# Substitutions in an antibody Fv against a Paenibacillus DUF1801 protein

The binder covered a mostly helical surface of a DUF1801 domain-containing protein from Paenibacillus. Leucines lay among glutamates and other charged side chains, and an adjoining loop presented a proline and a histidine. All structures and outcomes here were computed, and none was measured experimentally.

Target sequence: MHEAVAEYVGNLKPHHKRAVLLLRELVLERLPHAEEGFGHGFPLYRLRREPVVGIAHRKKGLMLYIMRPELVASYSDRLAGQLDGKSCICLKRAGKPLRDDLFPVIEEMLLAL

Starting Fv: VH: QVQLQQSGPGLVKPSGTLSLTCAVSGASINIPYIDSWVRQSPGRGLEWIGGIRYGGYTNYSPSLKSRVTMSVDQPKNQFSLHLTSVTAADTAVYYCARIRSSEVYWGQGTLVTVSS VL: DIQLTQSPSSLSVSVGDRVTITCRASQAIKYYLAWYQQKPGKAPKLLLYAADILQSGVPSRFSGSGSGTDFTLTISSLQPEDFATYYCQHQGLTHFFGGGTKVEIK

Here is the predicted structure of the unmutated complex.
Amino acid sequence: MHEAVAEYVGNLKPHHKRAVLLLRELVLERLPHAEEGFGHGFPLYRLRREPVVGIAHRKKGLMLYIMRPELVASYSDRLAGQLDGKSCICLKRAGKPLRDDLFPVIEEMLLAL
Amino acid sequence: QVQLQQSGPGLVKPSGTLSLTCAVSGASINIPYIDSWVRQSPGRGLEWIGGIRYGGYTNYSPSLKSRVTMSVDQPKNQFSLHLTSVTAADTAVYYCARIRSSEVYWGQGTLVTVSS
Amino acid sequence: DIQLTQSPSSLSVSVGDRVTITCRASQAIKYYLAWYQQKPGKAPKLLLYAADILQSGVPSRFSGSGSGTDFTLTISSLQPEDFATYYCQHQGLTHFFGGGTKVEIK
Repeated sequence: MHEAVAEYVGNLKPHHKRAVLLLRELVLERLPHAEEGFGHGFPLYRLRREPVVGIAHRKKGLMLYIMRPELVASYSDRLAGQLDGKSCICLKRAGKPLRDDLFPVIEEMLLAL
Repeated sequence: QVQLQQSGPGLVKPSGTLSLTCAVSGASINIPYIDSWVRQSPGRGLEWIGGIRYGGYTNYSPSLKSRVTMSVDQPKNQFSLHLTSVTAADTAVYYCARIRSSEVYWGQGTLVTVSS
Repeated sequence: DIQLTQSPSSLSVSVGDRVTITCRASQAIKYYLAWYQQKPGKAPKLLLYAADILQSGVPSRFSGSGSGTDFTLTISSLQPEDFATYYCQHQGLTHFFGGGTKVEIK
């Protein structure tokens, strides 16, 4: 685990930490060539030096950034209600369970990167 | 250390149901592996049957989809395969596996013979 | 459905030979390909994943290359313990195997 990512995760409350770690494992599983880093205040993943994925625990909830807006748009019907902008998918809101029902869709998107 | 132990009958009658269970030790089944079944007919290649992803989501081989179900028993730390309406063509060594891109753990294999 | 075609189906080779096995996917699968070695009576062993990443503990004489549809496994100098059957596998949402390549002693 990248040093800054470990610090970020270590400062999260237990339920948020578990959710971030699960999503991180999904990302690393599907992007084995990705370089783990830290940028813009959250874990950031790069392919060919370009950022492609971000995992951010925000006030709104747990966000997954997929930094290919056209790809995200092509999945909009299967992500309806969870898109926040062109590249951001909300996977957990306060008081609600993690949307791990979307993991099959997320895996398809990761495999397309 | 992660270990997979298979159990289930090695003889099944034609038209019956093949049922196998894979017990996982040394790791929780709640870790995001793909819990999979693979078979190999005598003297033939490996055939992927299907897998269960984190959250219980399944993908099955299209050729077997109509006859296969897989399930997870979280309290027992086990996952299972059920294949219905078996014929002699289903005679094979069956493997369970826990698969990630960088790590694969295999069960010991179970020869299942479909014969009257 | 992703179909994987391995070639050749068998090889007759000598210790020290360079061995090349190919795997062709019916459609582009990027780098989501693994290679396995299987010996009789044993479960398959993962050699490489993500097309070219060597699994821990696998000898450096094994290497992989390719992306898209055409993939290659290479054994630079075959050793006696390398006589086995080799399989490619797509590691996407489905995990289809190739037909296998038997590498046997000449």

The prefixes H: and L: mark the binder's heavy and light chains, and unprefixed residues belong to the target. Numbering runs sequentially along each chain, without an antibody numbering scheme. Each mutant was made from and compared with the current lead, initially the starting Fv.

## H:tyrosine 57 to proline

H:Tyr57, in CDR-H2, rested against Pro104 and hydrogen-bonded to the Asp101 backbone. In the prediction, proline seemed to hurt binding severely, and tyrosine was kept. The mutant could not be placed reliably on the target. Losing the ring and constraining the backbone may both have contributed.

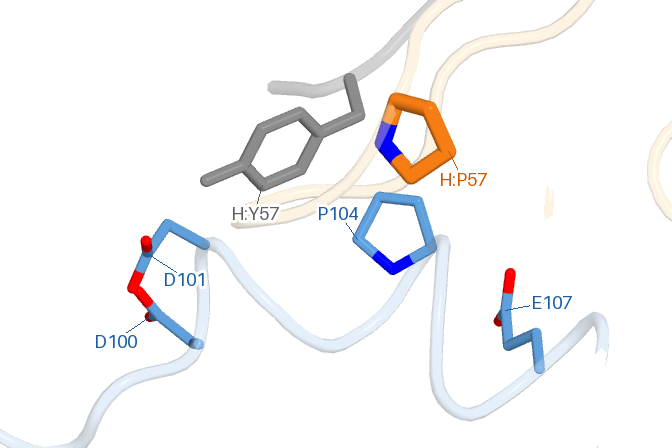
H:tyrosine 57 to proline, overlaid on the earlier pose, with the old side chain gray, the new one orange, and target Asp100, Asp101, Pro104 and Glu107 blue. These views use one predicted model apiece and draw its polar contacts as dashes; a bond that most other predictions lack is treated as absent in the text.

## H:arginine 100 to methionine

H:Arg100, in CDR-H3, formed salt bridges with Glu25 and Glu29. The methionine mutant showed better predicted binding and became the current lead. Methionine had no consistent target partner, but the pose shifted and H:Pro32 reached Leu26. The new placement may have been worth more than the salt bridges.

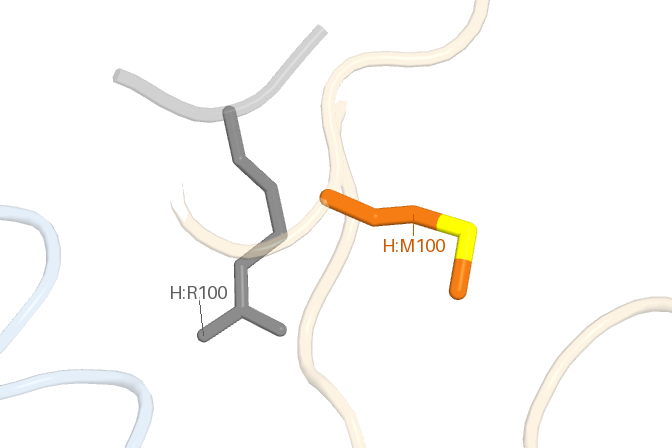
H:arginine 100 to methionine, with the earlier binder overlaid on the new pose.

## H:proline 32 to leucine

H:Pro32, in CDR-H1, lay against Leu22, Glu25 and Leu26. Leucine raised the predicted affinity and was carried forward. It met the same residues, while H:Tyr54 lost contact with Phe103. A longer side chain or a freer backbone may have fitted this helix better.

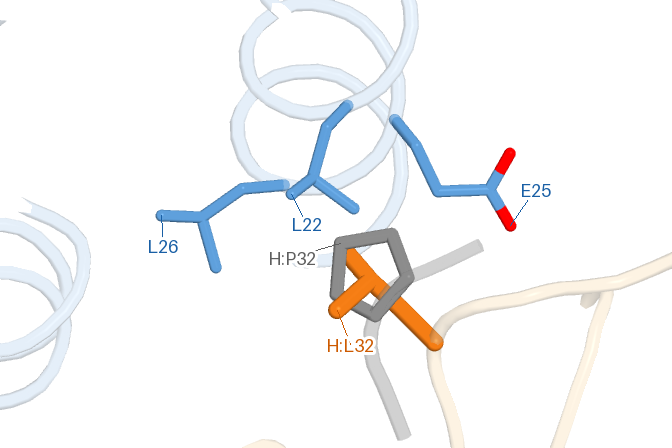
H:proline 32 to leucine, with Leu22, Glu25 and Leu26.

## H:leucine 32 to lysine

Lysine next replaced H:Leu32 on the same patch of Leu22, Glu25 and Leu26. Computationally, this mutant bound comparably to the current lead, which kept leucine. Lysine left those partners and leaned on Glu29. A long, positive side chain near an acidic surface perhaps compensated for the lost packing.

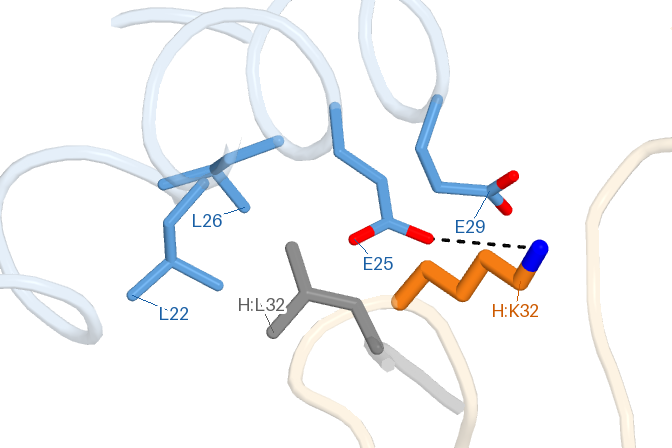
H:leucine 32 to lysine, with Leu22, Glu25, Leu26 and Glu29.

## H:serine 102 to lysine

H:Ser102, in CDR-H3, only grazed Glu29. Lysine appeared to help modelled binding and joined the current lead. It too only grazed Glu29, while L:Lys30 lost its packing against Ala112 and L:Ile53 against Pro32. These contacts did not explain the gain, although longer-range attraction to the glutamates was plausible.

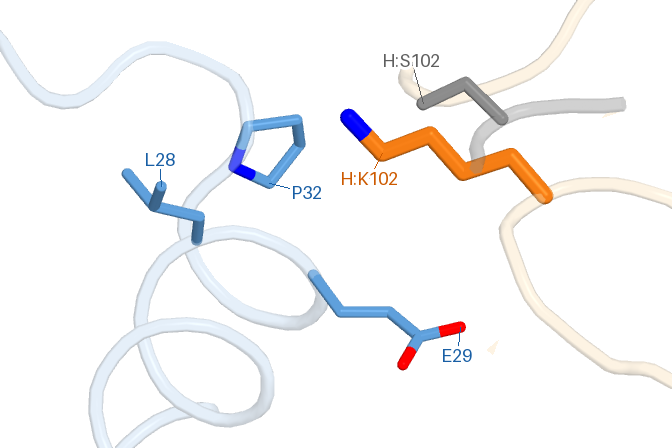
H:serine 102 to lysine, with Leu28, Glu29 and Pro32.

## H:tyrosine 54 to aspartate

H:Tyr54, in CDR-H2, lay against Asp100 and hydrogen-bonded to it. The aspartate mutant showed essentially unchanged predicted binding and was not adopted. Aspartate held no lasting contact, but H:Tyr33 gained a hydrogen bond to Glu25, L:Lys30 met Ala112, and L:Tyr49 met Pro32. These gains may have offset the loss.

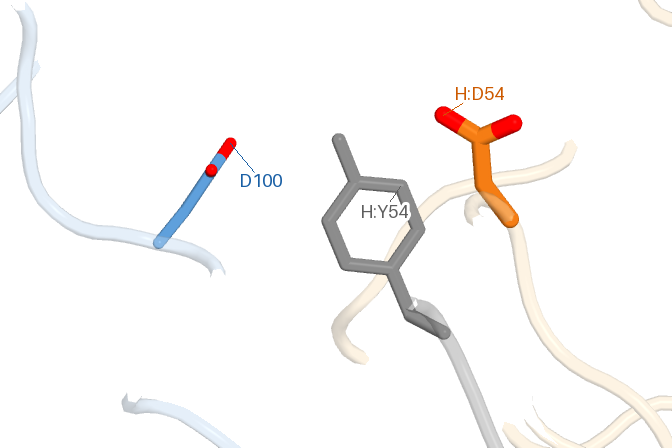
H:tyrosine 54 to aspartate, with Asp100.

## H:serine 101 to isoleucine

H:Ser101, in CDR-H3, hydrogen-bonded to Glu29 through its own backbone. Isoleucine increased the computed affinity, and this mutant became the current lead.

The backbone bond survived, and the branched side chain settled against Glu29, Arg30 and Pro32. H:Lys102 now bonded to the Leu28 backbone and, through its own backbone, to Glu29, while the H:Ile31 backbone bonded to Arg30. Added nonpolar packing probably seated the loop where these hydrogen bonds could form.

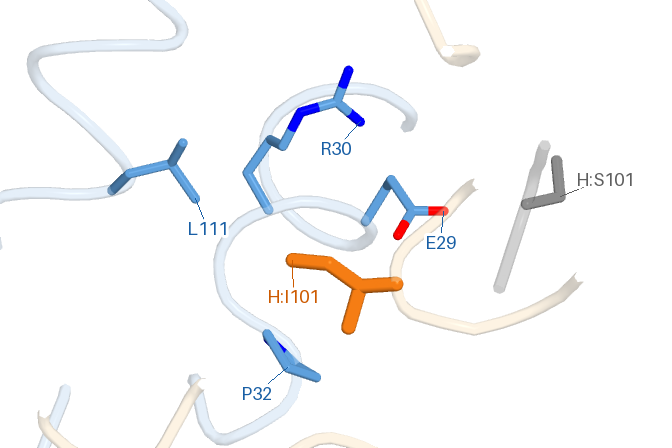
H:serine 101 to isoleucine, with the earlier binder overlaid on the new pose beside Glu29, Arg30, Pro32 and Leu111.

## L:isoleucine 53 to methionine

L:Ile53, in CDR-L2, touched Pro32 and His33. The binder carrying methionine was computed to bind about as well as the current lead, so isoleucine stayed. Methionine retained only His33, suggesting that this position's contact with Pro32 was dispensable.

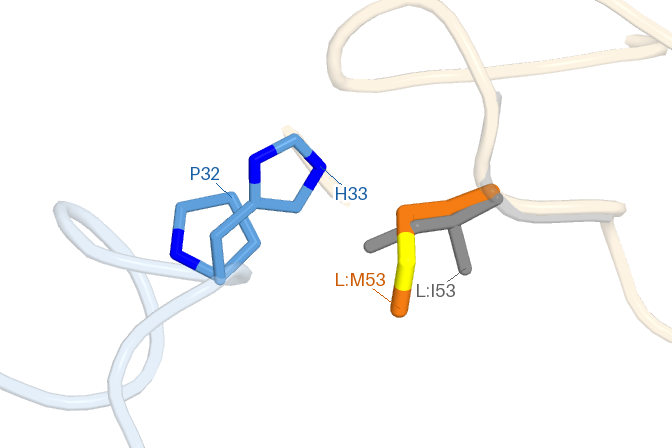
L:isoleucine 53 to methionine, with Pro32 and His33.

## H:glycine 55 to serine

H:Gly55, in CDR-H2, had no persistent target contact. Serine seemed not to matter for predicted binding and was not kept. It brushed Pro104, and L:Lys30 reached Ala112. The H:Ile31 bond to Arg30 and the H:Leu32 contact with Glu29 disappeared, but H:Arg53 also moved clear of the similarly charged Arg78. These changes may have cancelled out.

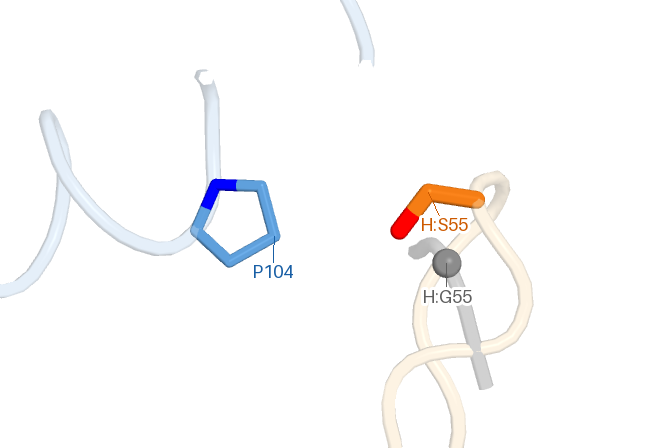
H:glycine 55 to serine, with Pro104.

## H:tyrosine 54 to leucine

H:Tyr54 still touched and hydrogen-bonded to Asp100. The leucine mutant showed poorer predicted binding and was set aside.

Leucine found no regular partner. H:Ile31 traded its Leu22 contact and Arg30 bond for contact with Asp100, H:Leu32 left Glu29, and H:Arg53 approached the positive Arg30, although H:Tyr33 gained a bond to Glu25. Since aspartate had also given up Asp100 without penalty, this rearrangement or a preference for polarity at H:54 was a likelier cause than the lost tyrosine contacts.

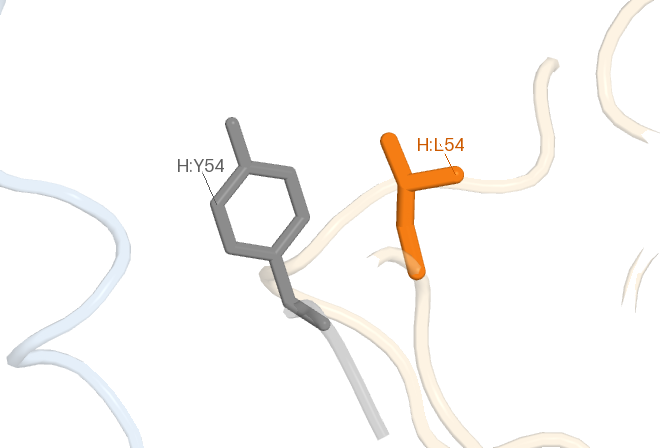
H:tyrosine 54 to leucine, with the earlier binder overlaid on the new pose.

## H:isoleucine 101 to histidine

H:Ile101 lay across Glu29, Arg30 and Pro32, with its backbone bonded to Glu29. Histidine lowered the expected affinity, and isoleucine remained.

Histidine kept that bond and added one to the Glu29 backbone, and L:Lys30 reached Ala112. However, histidine missed Pro32, and H:Lys102 lost its hydrogen bonds and its packing against Glu29. The flat, polar ring apparently supported the neighbouring lysine less well.

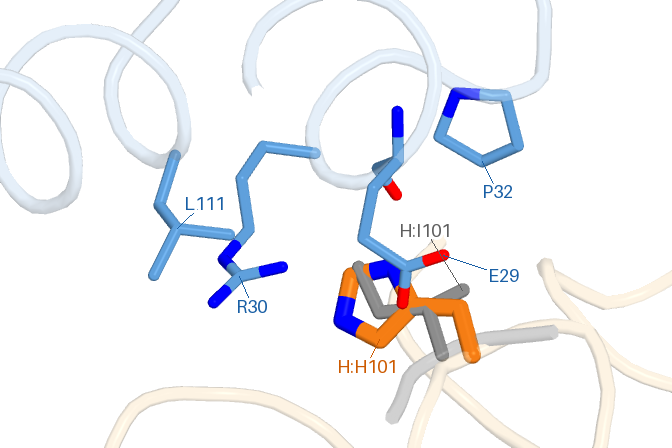
H:isoleucine 101 to histidine, with Glu29, Arg30, Pro32 and Leu111.

## H:isoleucine 34 to valine

H:Ile34, in CDR-H1, made marginal contact with Glu107. In the computation, the valine mutant bound much like the current lead, which was retained. The shorter side chain made no stable contact. H:Arg53 lost its salt bridge to Glu108 but also its proximity to Arg78, possibly an even trade.

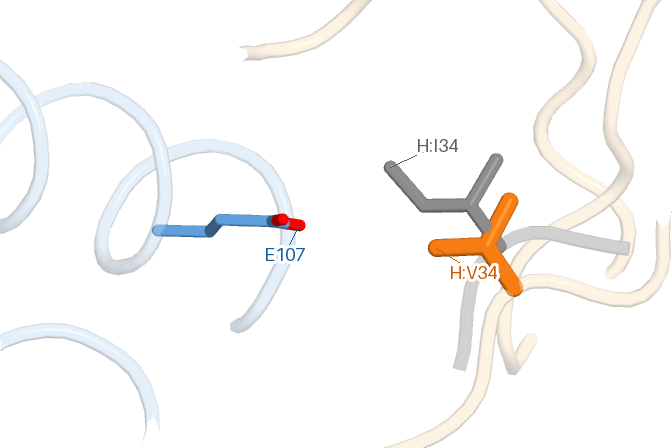
H:isoleucine 34 to valine, with Glu107.

## L:glutamine 91 to arginine

L:Gln91, in CDR-L3, scarcely reached Leu111. Arginine appeared to harm modelled binding greatly and was rejected. Its own contact was equally faint, and L:Tyr32 gained a bond to the Leu111 backbone. In the heavy chain, H:Arg53 left Arg78, and both H:Ile31 and H:Leu32 lost their backbone bonds to Arg30. The added bulk and charge may have disturbed how the two chains sat on the target.

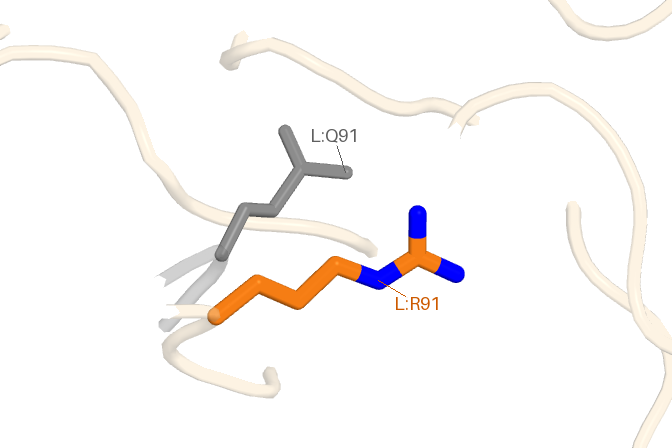
L:glutamine 91 to arginine, in close-up.

## H:lysine 102 to methionine

H:Lys102 hydrogen-bonded to Leu28 and Glu29 and rested against Glu29 and Pro32. The methionine mutant showed far poorer predicted binding, so lysine stayed.

Methionine kept no hold on the target, H:Ile31 lost both Phe103 and its bond to Arg30, and H:Arg53 moved away from Arg78. Lysine had now outperformed both serine and the similarly long methionine, which suggested that its charged amino group mattered.

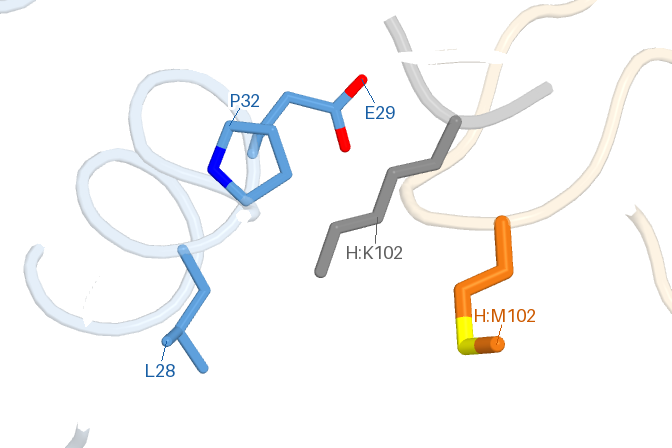
H:lysine 102 to methionine, with Leu28, Glu29 and Pro32.

## L:tyrosine 31 to glutamine

L:Tyr31, in CDR-L1, covered Pro32 and His33. Glutamine left the predicted affinity about the same and was not carried forward. It kept only the His33 contact, so the ring's packing against Pro32 seemed to contribute little.

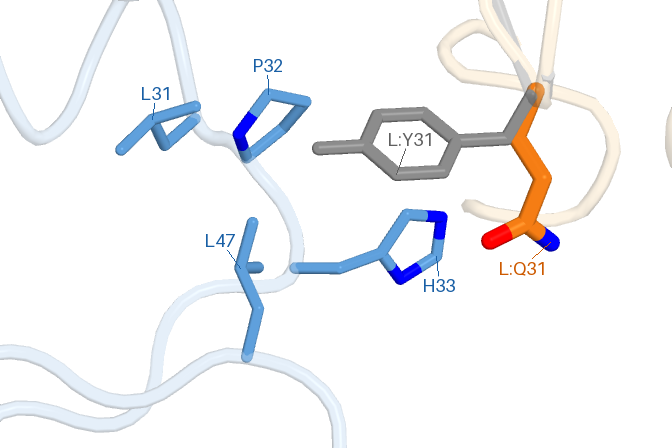
L:tyrosine 31 to glutamine, with target Leu31, Pro32, His33 and Leu47.

## L:tyrosine 31 to alanine

Alanine removed the L:Tyr31 ring that lay over Pro32 and His33. Computationally, this mutant bound on a par with the current lead, and tyrosine stayed. Alanine only skimmed His33. Together with the glutamine result, this suggested that a large side chain was unnecessary here.

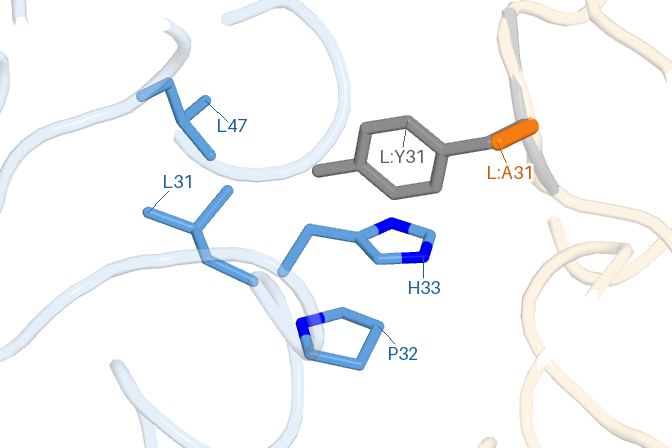
L:tyrosine 31 to alanine, with target Leu31, Pro32, His33 and Leu47.

## The resulting design and the target's preferences

The best design combined H:proline 32 to leucine, H:arginine 100 to methionine, H:serine 101 to isoleucine and H:serine 102 to lysine. It was predicted to bind far better than the starting Fv, and its interface was modelled with confidence.

Final Fv: VH: QVQLQQSGPGLVKPSGTLSLTCAVSGASINILYIDSWVRQSPGRGLEWIGGIRYGGYTNYSPSLKSRVTMSVDQPKNQFSLHLTSVTAADTAVYYCARIMIKEVYWGQGTLVTVSS VL: DIQLTQSPSSLSVSVGDRVTITCRASQAIKYYLAWYQQKPGKAPKLLLYAADILQSGVPSRFSGSGSGTDFTLTISSLQPEDFATYYCQHQGLTHFFGGGTKVEIK

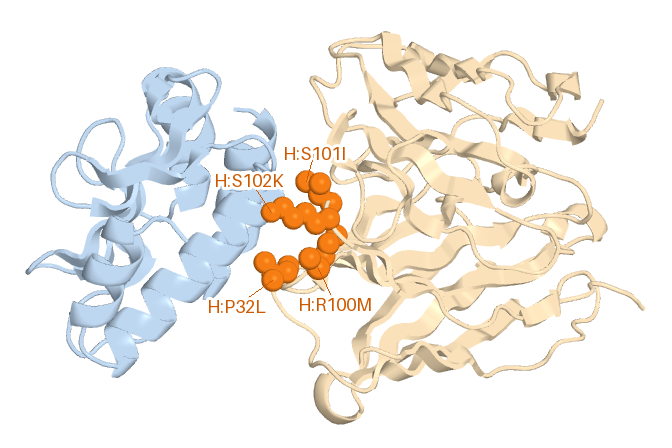
The whole final complex, with the target pale blue, the binder pale orange and the side chains that differ from the start as orange spheres.

The predictions favored a binder with CDR-H3 seated on the target stretch from Leu28 to Pro32. They preferred neutral methionine to arginine at H:100, branched nonpolar isoleucine at H:101, and positive lysine at H:102. Beside that loop, H:Ile31 and H:Leu32 together covered Leu22, Leu26 and Phe103 and bonded to Arg30 through their backbones. A long side chain, either leucine or lysine, suited H:32.

They also favored keeping H:Tyr57 against Pro104, glutamine at L:91, and a side chain with a polar group, tyrosine or aspartate, at H:54. H:Arg53 paired with Glu107 and Glu108, L:Tyr32 and L:Leu93 met Leu111, and L:Ala50 and L:Asp52 bonded to His33, but none of these positions was varied. H:34, H:55, L:31 and L:53 tolerated the substitutions tried.

The predictions weighed most heavily against proline at H:57, arginine at L:91 and methionine at H:102, and also against leucine at H:54 and histidine at H:101.